The stretch of peptide deformylase that the binder covers is a mixed surface: greasy and aromatic side chains share it with charged ones, most of them basic. The target is the enzyme that removes the formyl group from the first methionine of newly made bacterial proteins. The binder is a minibinder of 70 residues. Every structure described here is a model, and every verdict on binding is a prediction drawn from how that modelled interface scored.

Target, peptide deformylase (possibly one domain of it): MPAQTILQYPHPVLKKVCHTVTAIDEAIRGLIDDLIETMREGPGSVGVAAPQIGVTLRVCVIDVSGSRHGKDNNHGLLLMVNPEIVDRSGNAVMREGCMSVPDYTGDVERSTEVRVRFLDGADGSEREITASGFEAVAIQHEMDHLDGILFLDRIVSIKTGLFRRKNYK

Starting binder: QKYSAEDYKSSSEFFGFLDDGFMKKYKSGISADDIFKEFEKEVLEKDFIIFHHALRNYLLKNLGVKVPPL

Backbone model:
Amino acid sequence: MPAQTILQYPHPVLKKVCHTVTAIDEAIRGLIDDLIETMREGPGSVGVAAPQIGVTLRVCVIDVSGSRHGKDNNHGLLLMVNPEIVDRSGNAVMREGCMSVPDYTGDVERSTEVRVRFLDGADGSEREITASGFEAVAIQHEMDHLDGILFLDRIVSIKTGLFRRKNYK
Amino acid sequence: QKYSAEDYKSSSEFFGFLDDGFMKKYKSGISADDIFKEFEKEVLEKDFIIFHHALRNYLLKNLGVKVPPL
């Protein structure tokens, strides 16, 4: 299936609070496939949330396993439906970027460990995982999209922690 | 001519320059809305949009100052 167009800030859908999924049906499975393909085609992308492709449902996908910072500490491809953080600990500042804000990055403070409960998009089963490090950051980033929160909303310092990508990889 | 992050050695210096300039005017008694209107005319549009978003959230969260969205 072809990758979907990523909506870019200031598109208003990116600020909407997404709706709970009531059933994982063919429409939701199709949405998950679209999110995976969009993530795979995005250079360096480790996650995509449904509102980034115009769908206001609480679905996101994360896979940090191919990334430099996540390859040794991850759960592989995560298909999260109705995710909820049920516990968190630690904090660190990490540089974040987003396909919906393609020319900028920012320093954001995140929990370094999260326990997340969700329905698995593959089979509808309830899952709970504990993620840490870069995977924990990625999960929190994608879950923020479901609440209409961008990394721009969480930058620790405008003076020293907001950056423009000029020829930046 | 408009100011742009492309004119600086690093983009953090540029946004630091804008933040310092904004806060100096704000502390002198000029309203946040008027300072943003001035910056909108002087800063490259894409850089201004990002700066406005980030600083608007900071002003509300830390100083209780409400600024309308663009």
């Amino acid at each position: 299936m072809p990758a979907q167009t990523i909506l870019q800030y200031p598109h208003p859908v990116l600020k909407k609070v997404c709706h709970t999924v009531t059933a994982i049906d063919e429409a939701i499975r199709g949405l998950i496939d679209d999110l995976i393909e969009t993530m795979r085609e995005g250079p360096g992308s480790v996650g995509v949330a449904a509102p980034q492709i115009g769908v206001t449902l609480r679905v996101c996908v994360i896979d940090v396993s191919g990334s430099r910072h996540g390859k040794d500490n991850n759960h592989g491809l995560l298909l999260m439906v109705n995710p909820e953080i049920v516990d968190r600990s630690g904090n660190a500042v990490m540089r974040e970027g987003c396909m919906s804000v393609p020319d900028y990055t920012g320093d954001v403070e995140r929990s370094t460990e999260v326990r997340v409960r969700f329905l698995d998009g593959a089979d509808g089963s309830e899952r709970e995982i504990t993620a840490s490090g870069f995977e924990a950051v990625a999960i929190q980033h994608e879950m923020d999209h479901l609440d209409g929160i961008l990394f721009l909303d969480r930058i620790v310092s405008i003076k020293t922690g907001l950056f423009r990508r000029k020829n930046y990889k | 001519q408009k100011y742009s992050a492309e004119d600086y050695k690093s983009s953090s210096e540029f946004f630091g320059f804008l933040d310092d300039g904004f806060m100096k005017k704000y502390k002198s008694g000029i309203s946040a809305d008027d300072i943003f209107k001035e910056f909108e005319k002087e800063v490259l549009e894409k850089d201004f949009i990002i700066f406005h978003h980030a600083l608007r959230n900071y002003l509300l969260k830390n100083l209780g100052v409400k600024v309308p969205p663009l």

On the target, the greasy and aromatic part of the site includes Tyr9, Tyr104, Leu152, Ile158, Leu162 and Phe163. The charged part includes Asp103, Asp153, Lys159 and Arg164. The starting binder met this surface with an N-terminal loop, helix 1 and helix 3. From helix 3, its Ile50 lay against Tyr9, Tyr104, Leu152 and Leu162, while its Lys46 and Asp47 formed salt bridges with Asp103 and Arg164. From helix 1, its Phe15 covered Tyr104 and Leu162, and its Asp20 paired with Lys159. This design was the first running best.

### D19K with D47E

The first mutant joined D19K, on helix 1, to D47E, on helix 3. The pair was predicted to be strongly deleterious, and the running best stayed as it was. Binder Asp19 had rested against target Lys159. Asp47 had formed a salt bridge with Arg164 and hydrogen bonds with Tyr104, one of them from its own backbone. The mutant's model gave no reliable placement on the target, so there are no new contacts to compare. Lys19 would probably have put like charges together near Lys159, but the share of each change is unknown.

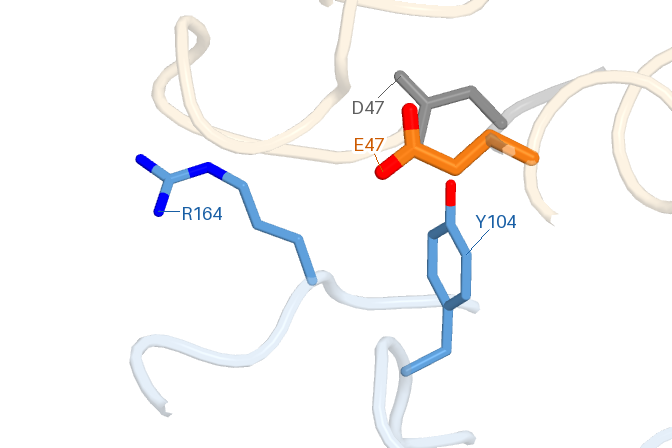
Close-up of D47E, with the old side chain gray, the new one orange, and target residues Tyr104 and Arg164 blue. In every panel, a dashed line is a polar contact in that particular model; the text follows the consensus of the predictions, so the two can differ.

### D47W with Y58V

Both changes sat on helix 3: D47W and Y58V. Together they were predicted to be very harmful, so the running best was kept. Asp47 had bonded to Tyr104 and Arg164 as before, while Tyr58 had made only a slight contact with Ile158. Again the model could not settle the binder on the target. Tryptophan has no negative charge to offer Arg164, which may have contributed, although Y58V was changed at the same time.

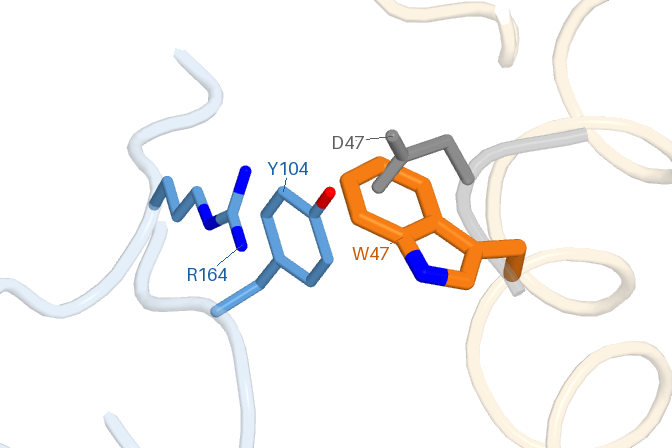
Close-up of D47W, with target residues Tyr104 and Arg164 drawn.

### K46Y with L55W

This mutant carried K46Y and L55W, both on helix 3. It was predicted to be deleterious, and neither change was carried forward. Lys46 had formed a salt bridge with target Asp103 and a backbone hydrogen bond to Tyr104, though its positive charge also sat close to that of Arg164. Leu55 had lain against Ile158. No dependable pose came out of the modelling. Tyrosine cannot supply the positive charge that Asp103 had been paired with, a plausible part of the loss, but the two changes were never separated.

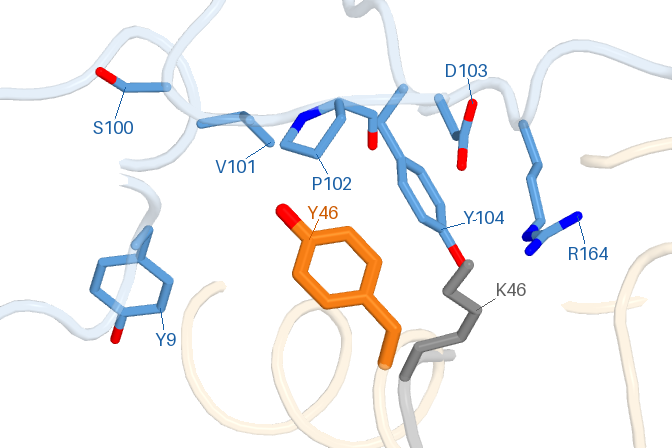
Close-up of K46Y, with nearby target residues including Asp103, Tyr104 and Arg164 drawn.

### S11M with I50F

Here S11M, on helix 1, came with I50F, on helix 3. The combination was predicted to be harmful, and the running best did not move. Ser11 had touched Phe163 and Arg164 and had hydrogen-bonded to the backbone of Arg164. Ile50 had sat among Tyr9, Tyr104, Leu152 and Leu162. The new contacts could not be read with any confidence. Methionine cannot replace the hydrogen bond of the serine hydroxyl, which may have mattered. Whether the larger Phe50 also did harm cannot be told from this pair.

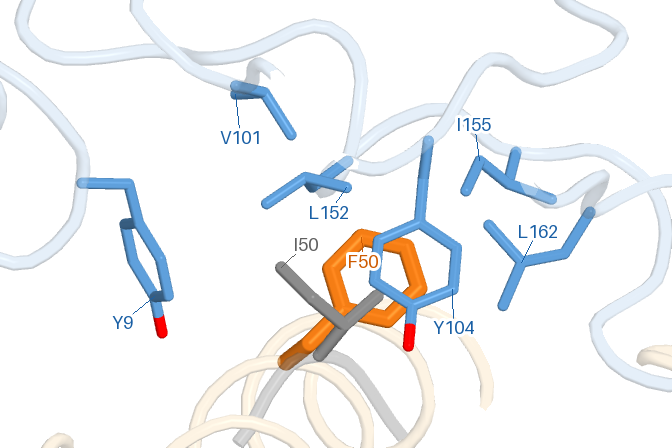
Close-up of I50F, with target residues including Tyr9, Tyr104, Leu152 and Leu162 drawn.

### S12A

A single change on helix 1, S12A, made up this mutant. It was predicted to be beneficial and became the running best. Ser12 had rested against Phe163; Ala12 made only a light contact with Lys159. Elsewhere, Ser4 gained a hydrogen bond to Tyr168, and Ala5 gained a backbone hydrogen bond to Arg164 and contact with Tyr168. In exchange, the Glu6 salt bridge with Arg164 was lost, as was Ser11's packing against Phe163 and Arg164. Ser12 had no hydrogen bond to the target, so removing its hydroxyl probably cost little. The contacts, some gained and some lost, do not fully account for the improvement.

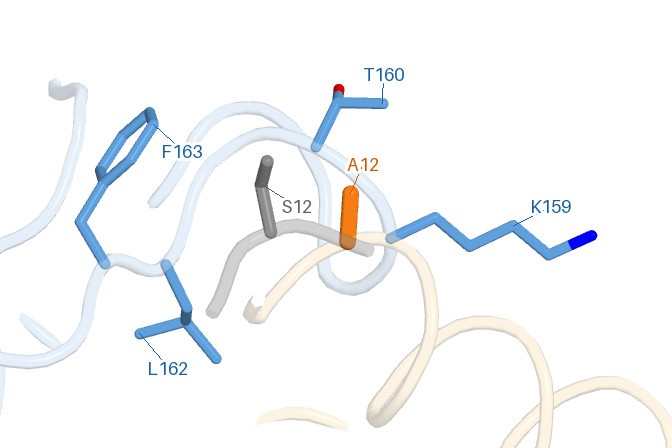
Close-up of S12A, with target residues Lys159, Thr160, Leu162 and Phe163 drawn.

### D20T with I50R

D20T, on helix 1, was tried together with I50R, on helix 3. This mutant was predicted to be strongly harmful, and the S12A design remained the running best. Asp20 had formed a salt bridge with Lys159, and Ile50 had lain against Tyr104, Leu152 and Leu162. The model offered no trustworthy pose for the replacements. Threonine gives up the charge that paired with Lys159, and arginine brings a charge to a greasy pocket of contacts. Either could have hurt, and the pair does not say which did.

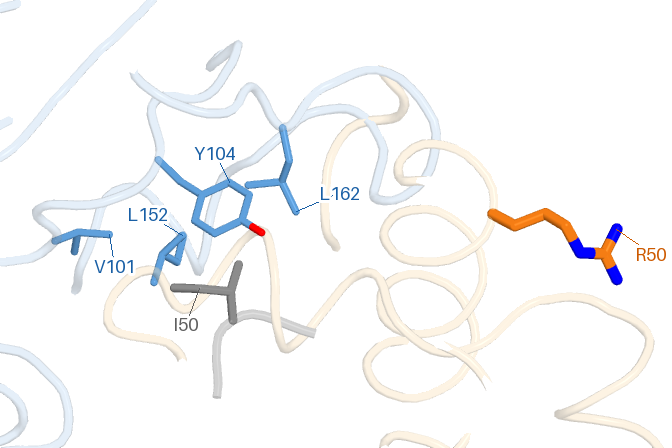
Close-up of I50R, laid onto the earlier design's pose, with target residues Val101, Tyr104, Leu152 and Leu162 drawn.

### Q1E

The change Q1E fell at the very start of the N-terminal loop. It was predicted to be deleterious, and it was dropped. Gln1 had held no lasting contact with the target, and the mutant's own pose was too uncertain to show whether Glu1 made one. The contacts therefore do not explain this result.

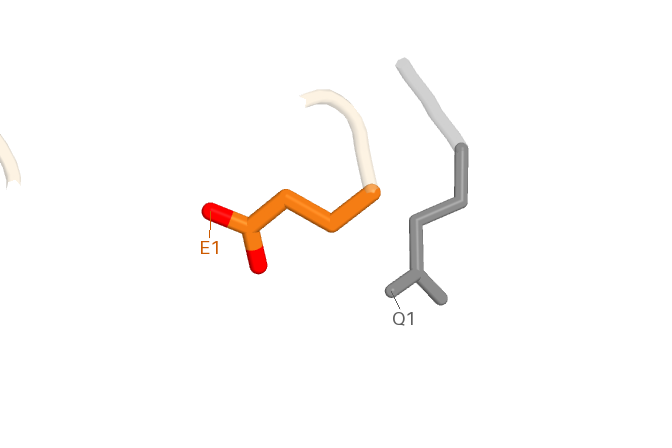
Close-up of Q1E, where no target residue is close enough to be drawn.

### G16D

G16D placed an acid on helix 1. Alone, it was predicted to be highly deleterious, leaving the running best in place. Gly16 had only brushed against Lys159. An acid near a lysine might look attractive on charge alone, yet the modelled complex did not hold together well enough to show any such pairing. The contacts leave the size of the loss unexplained.

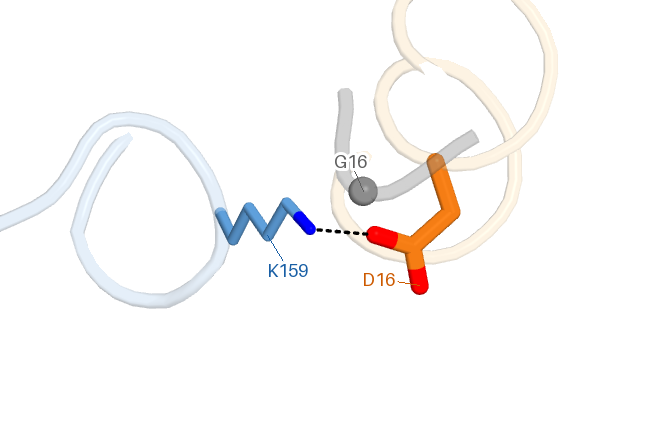
Close-up of G16D, with target residue Lys159 drawn.

### A5S with D19F

This mutant paired A5S, in the N-terminal loop, with D19F, on helix 1. It was predicted to be helpful and became the running best. Ala5 had made a backbone hydrogen bond to Arg164 and had touched Tyr168; Ser5 kept no steady contact, and the Ser4 hydrogen bond to Tyr168 also went. Asp19 had paired with Lys159 through a salt bridge. Phe19 gave that up but lay against both Ile158 and Lys159. The large, nonpolar phenylalanine probably suits Ile158 better than an acid does, though the gain belongs to the pair.

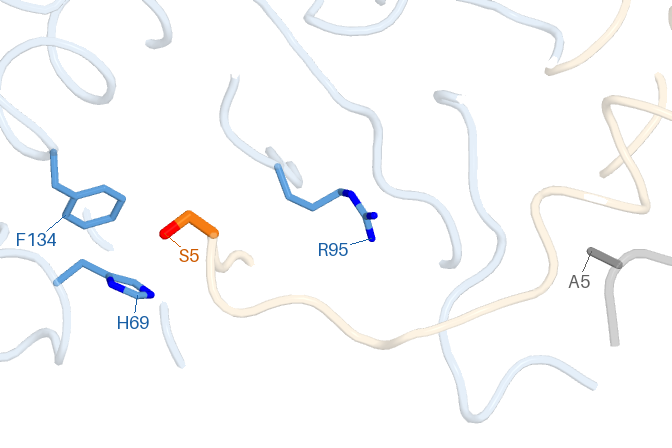
Close-up of A5S, with the old binder laid onto the new pose and target residues His69, Arg95 and Phe134 drawn.

### I50E

On helix 3, I50E was tested by itself. It was predicted to be severely deleterious, and Ile50 was retained. That isoleucine had rested against Tyr104, Leu152 and Leu162. With glutamate there, no firm pose emerged. The likely reason is polarity: a charged side chain is a poor replacement among leucines and an aromatic ring. Because nothing else changed, this loss can be assigned to position 50.

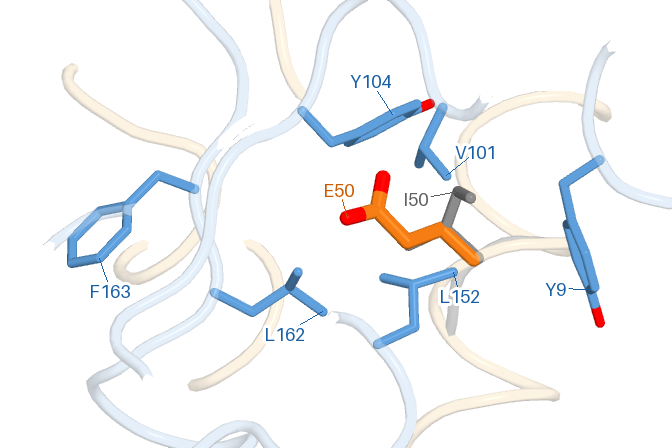
Close-up of I50E, laid onto the earlier design's pose, with target residues including Tyr104, Leu152 and Leu162 drawn.

### F15L with F51D

F15L, on helix 1, was combined with F51D, on helix 3. The mutant was predicted to be strongly deleterious, and the running best was unchanged. Phe15 had covered Tyr104 and Leu162, and Phe51 had lain against Ile158. Where the new side chains went could not be established. Asp51 would have set a charge where a greasy ring had met Ile158, a probable handicap, but F15L may have added to the damage.

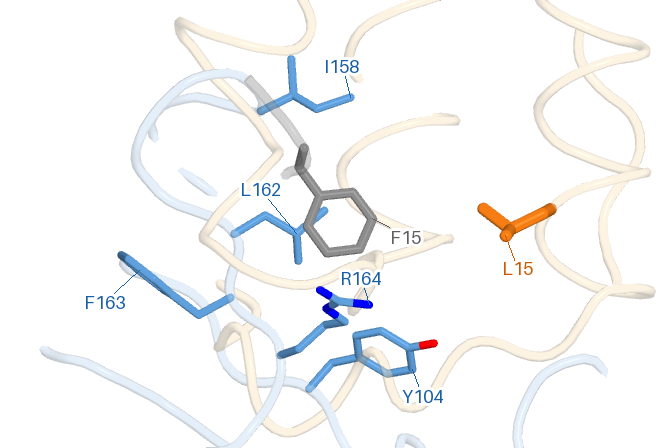
Close-up of F15L, laid onto the earlier design's pose, with target residues including Tyr104, Leu162 and Phe163 drawn.

### G16A with A54V

Two small side chains were enlarged here: G16A on helix 1 and A54V on helix 3. The pair was predicted to be beneficial and was carried forward as the running best. Gly16's slight contact with Lys159 became a fuller one with Ala16. Ala54 had touched only Ile158, whereas Val54 reached Leu152, Ile158 and Leu162. Lys61 also gained a hydrogen bond to the backbone of Asp153. Added nonpolar surface against greasy target residues is a reasonable explanation, shared between the two changes.

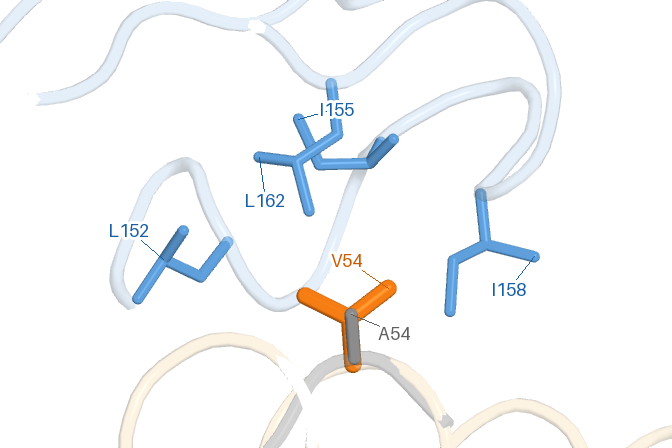
Close-up of A54V, with target residues Leu152, Ile155, Ile158 and Leu162 drawn.

### Y8W with V54F

Y8W, in the N-terminal loop, was joined to V54F, on helix 3. It was predicted to be very harmful, so Tyr8 and Val54 stayed. This time the pose was readable, and the binder had shifted. Trp8 only grazed Arg164, where Tyr8 had held no steady contact. Phe54 kept Ile158 and Leu162 but lost Leu152. Ser5 gained a hydrogen bond to Tyr104, while Ala16 lost its contact with Lys159. Phenylalanine may simply be too large for the place valine filled, although Y8W could also have moved the binder.

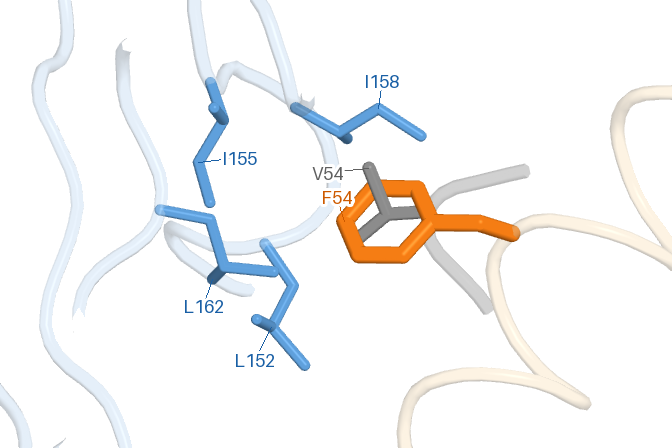
Close-up of V54F, with target residues Leu152, Ile155, Ile158 and Leu162 drawn.

### E42R

E42R reversed a charge on helix 2. The change was predicted to be helpful and became part of the running best. Neither Glu42 nor Arg42 had a steady contact with the target. Elsewhere, Ser5 gained a hydrogen bond to Tyr104 and lay against Arg164 and Tyr168, but Lys46 lost its salt bridge with Asp103, and contacts from Ser11 and Ala12 disappeared. Nothing at position 42 itself explains the benefit.

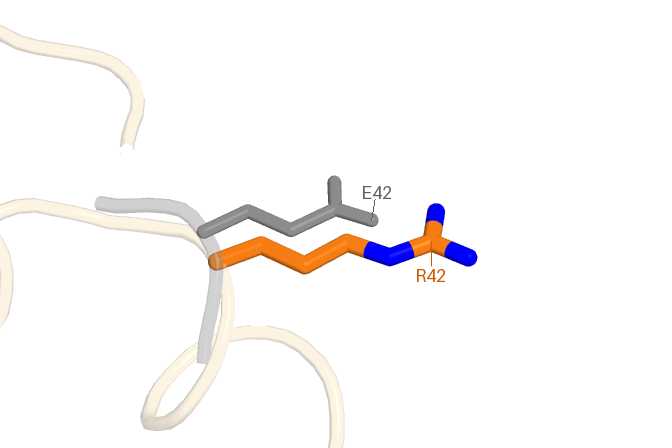
Close-up of E42R, where no target residue is close enough to be drawn.

### S5E

The N-terminal loop was changed once more, by S5E alone. This mutant was predicted to be deleterious, and Ser5 was kept. Ser5 had hydrogen-bonded to Tyr104 and Arg164, added a backbone hydrogen bond to Arg164, and rested against Arg164 and Tyr168. Glu5 held none of these, and the pose shifted. Phe15 gained contact with Arg164, but Tyr8 lost its backbone hydrogen bond to that same residue. Glutamate's opposite charge to Arg164 did not secure a contact; its greater size may have been the obstacle.

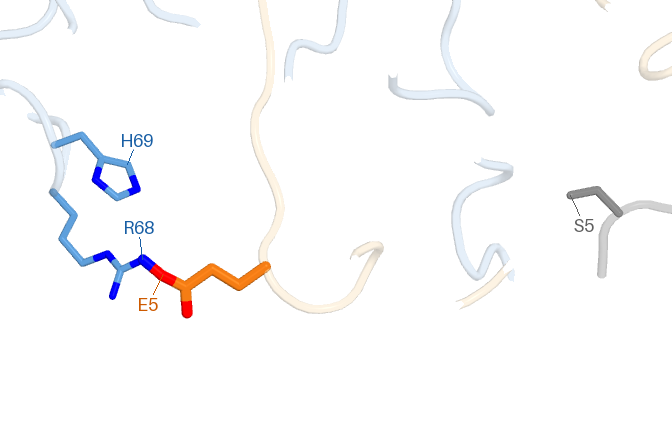
Close-up of S5E, with the old binder laid onto the new pose and target residues Arg68 and His69 drawn.

### E6S with A16I

E6S, in the N-terminal loop, was paired with A16I, on helix 1. Together they were predicted to be beneficial, and both entered the running best. Ser6 still lay against Tyr168, as Glu6 had, and Ile16 still lay against Lys159, as Ala16 had. Around them, Ala12 gained contact with Thr160, Phe15 with Lys159, and Lys46 with Asp103. Isoleucine's larger nonpolar side chain may have helped cover this edge of the site, but the benefit cannot be divided between the two changes.

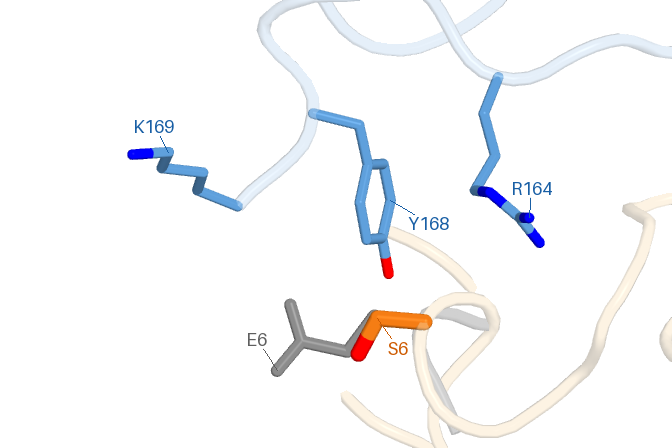
Close-up of E6S, with target residues Arg164, Tyr168 and Lys169 drawn.

### The overall best

That last mutant was the overall best, predicted to be far more favorable than the starting design. It carried A5S, E6S, S12A, G16I, D19F, E42R and A54V.

Final binder: QKYSSSDYKSSAEFFIFLFDGFMKKYKSGISADDIFKEFEKRVLEKDFIIFHHVLRNYLLKNLGVKVPPL

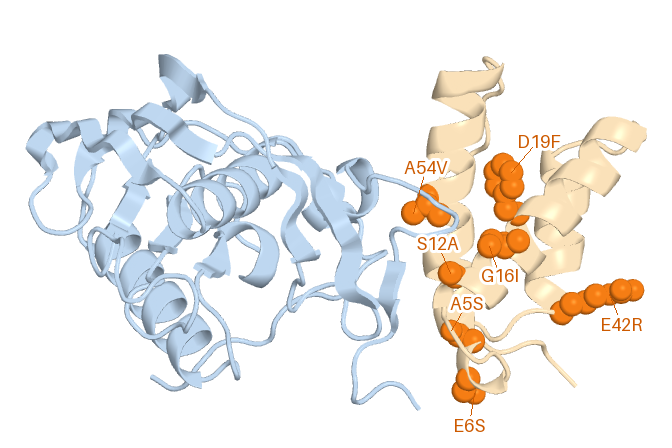
The whole final complex, with the target pale blue, the binder pale orange, and side chains that differ from the start shown as orange spheres.

### What this surface wants from a binder

The predictions favor a greasy core on helix 3. Ile50, against Tyr104, Leu152 and Leu162, is the clearest case: glutamate alone was very harmful there, and phenylalanine and arginine each failed in pairs. Position 54 appears to want a mid-sized nonpolar side chain, since valine came with a gain and phenylalanine with a large loss, both in pairs.

On helix 1, Phe15 and Phe19 supply aromatic surface near Leu162 and Ile158. Position 16, beside Lys159, accepted alanine and then isoleucine in winning pairs, while aspartate alone was strongly unfavorable. Alanine is preferred to serine at position 12.

Charge is best kept where it has a partner: Asp20 with Lys159, and Lys46 with Asp103. Asp47, which hydrogen-bonds to Tyr104 and Tyr168 in the final model, is also worth keeping, as both mutants that replaced it lost badly. The evidence at these three positions comes only from paired changes. In the loop, a small polar serine at position 5 suits Tyr104 and Arg164 better than glutamate.

What to avoid, then, is charge among the greasy contacts, oversized side chains at position 54, and the assumption that an opposite charge nearby guarantees a contact. Positions 1 and 42 add a caution: both shifted the prediction without touching the target, for reasons the contacts do not reveal.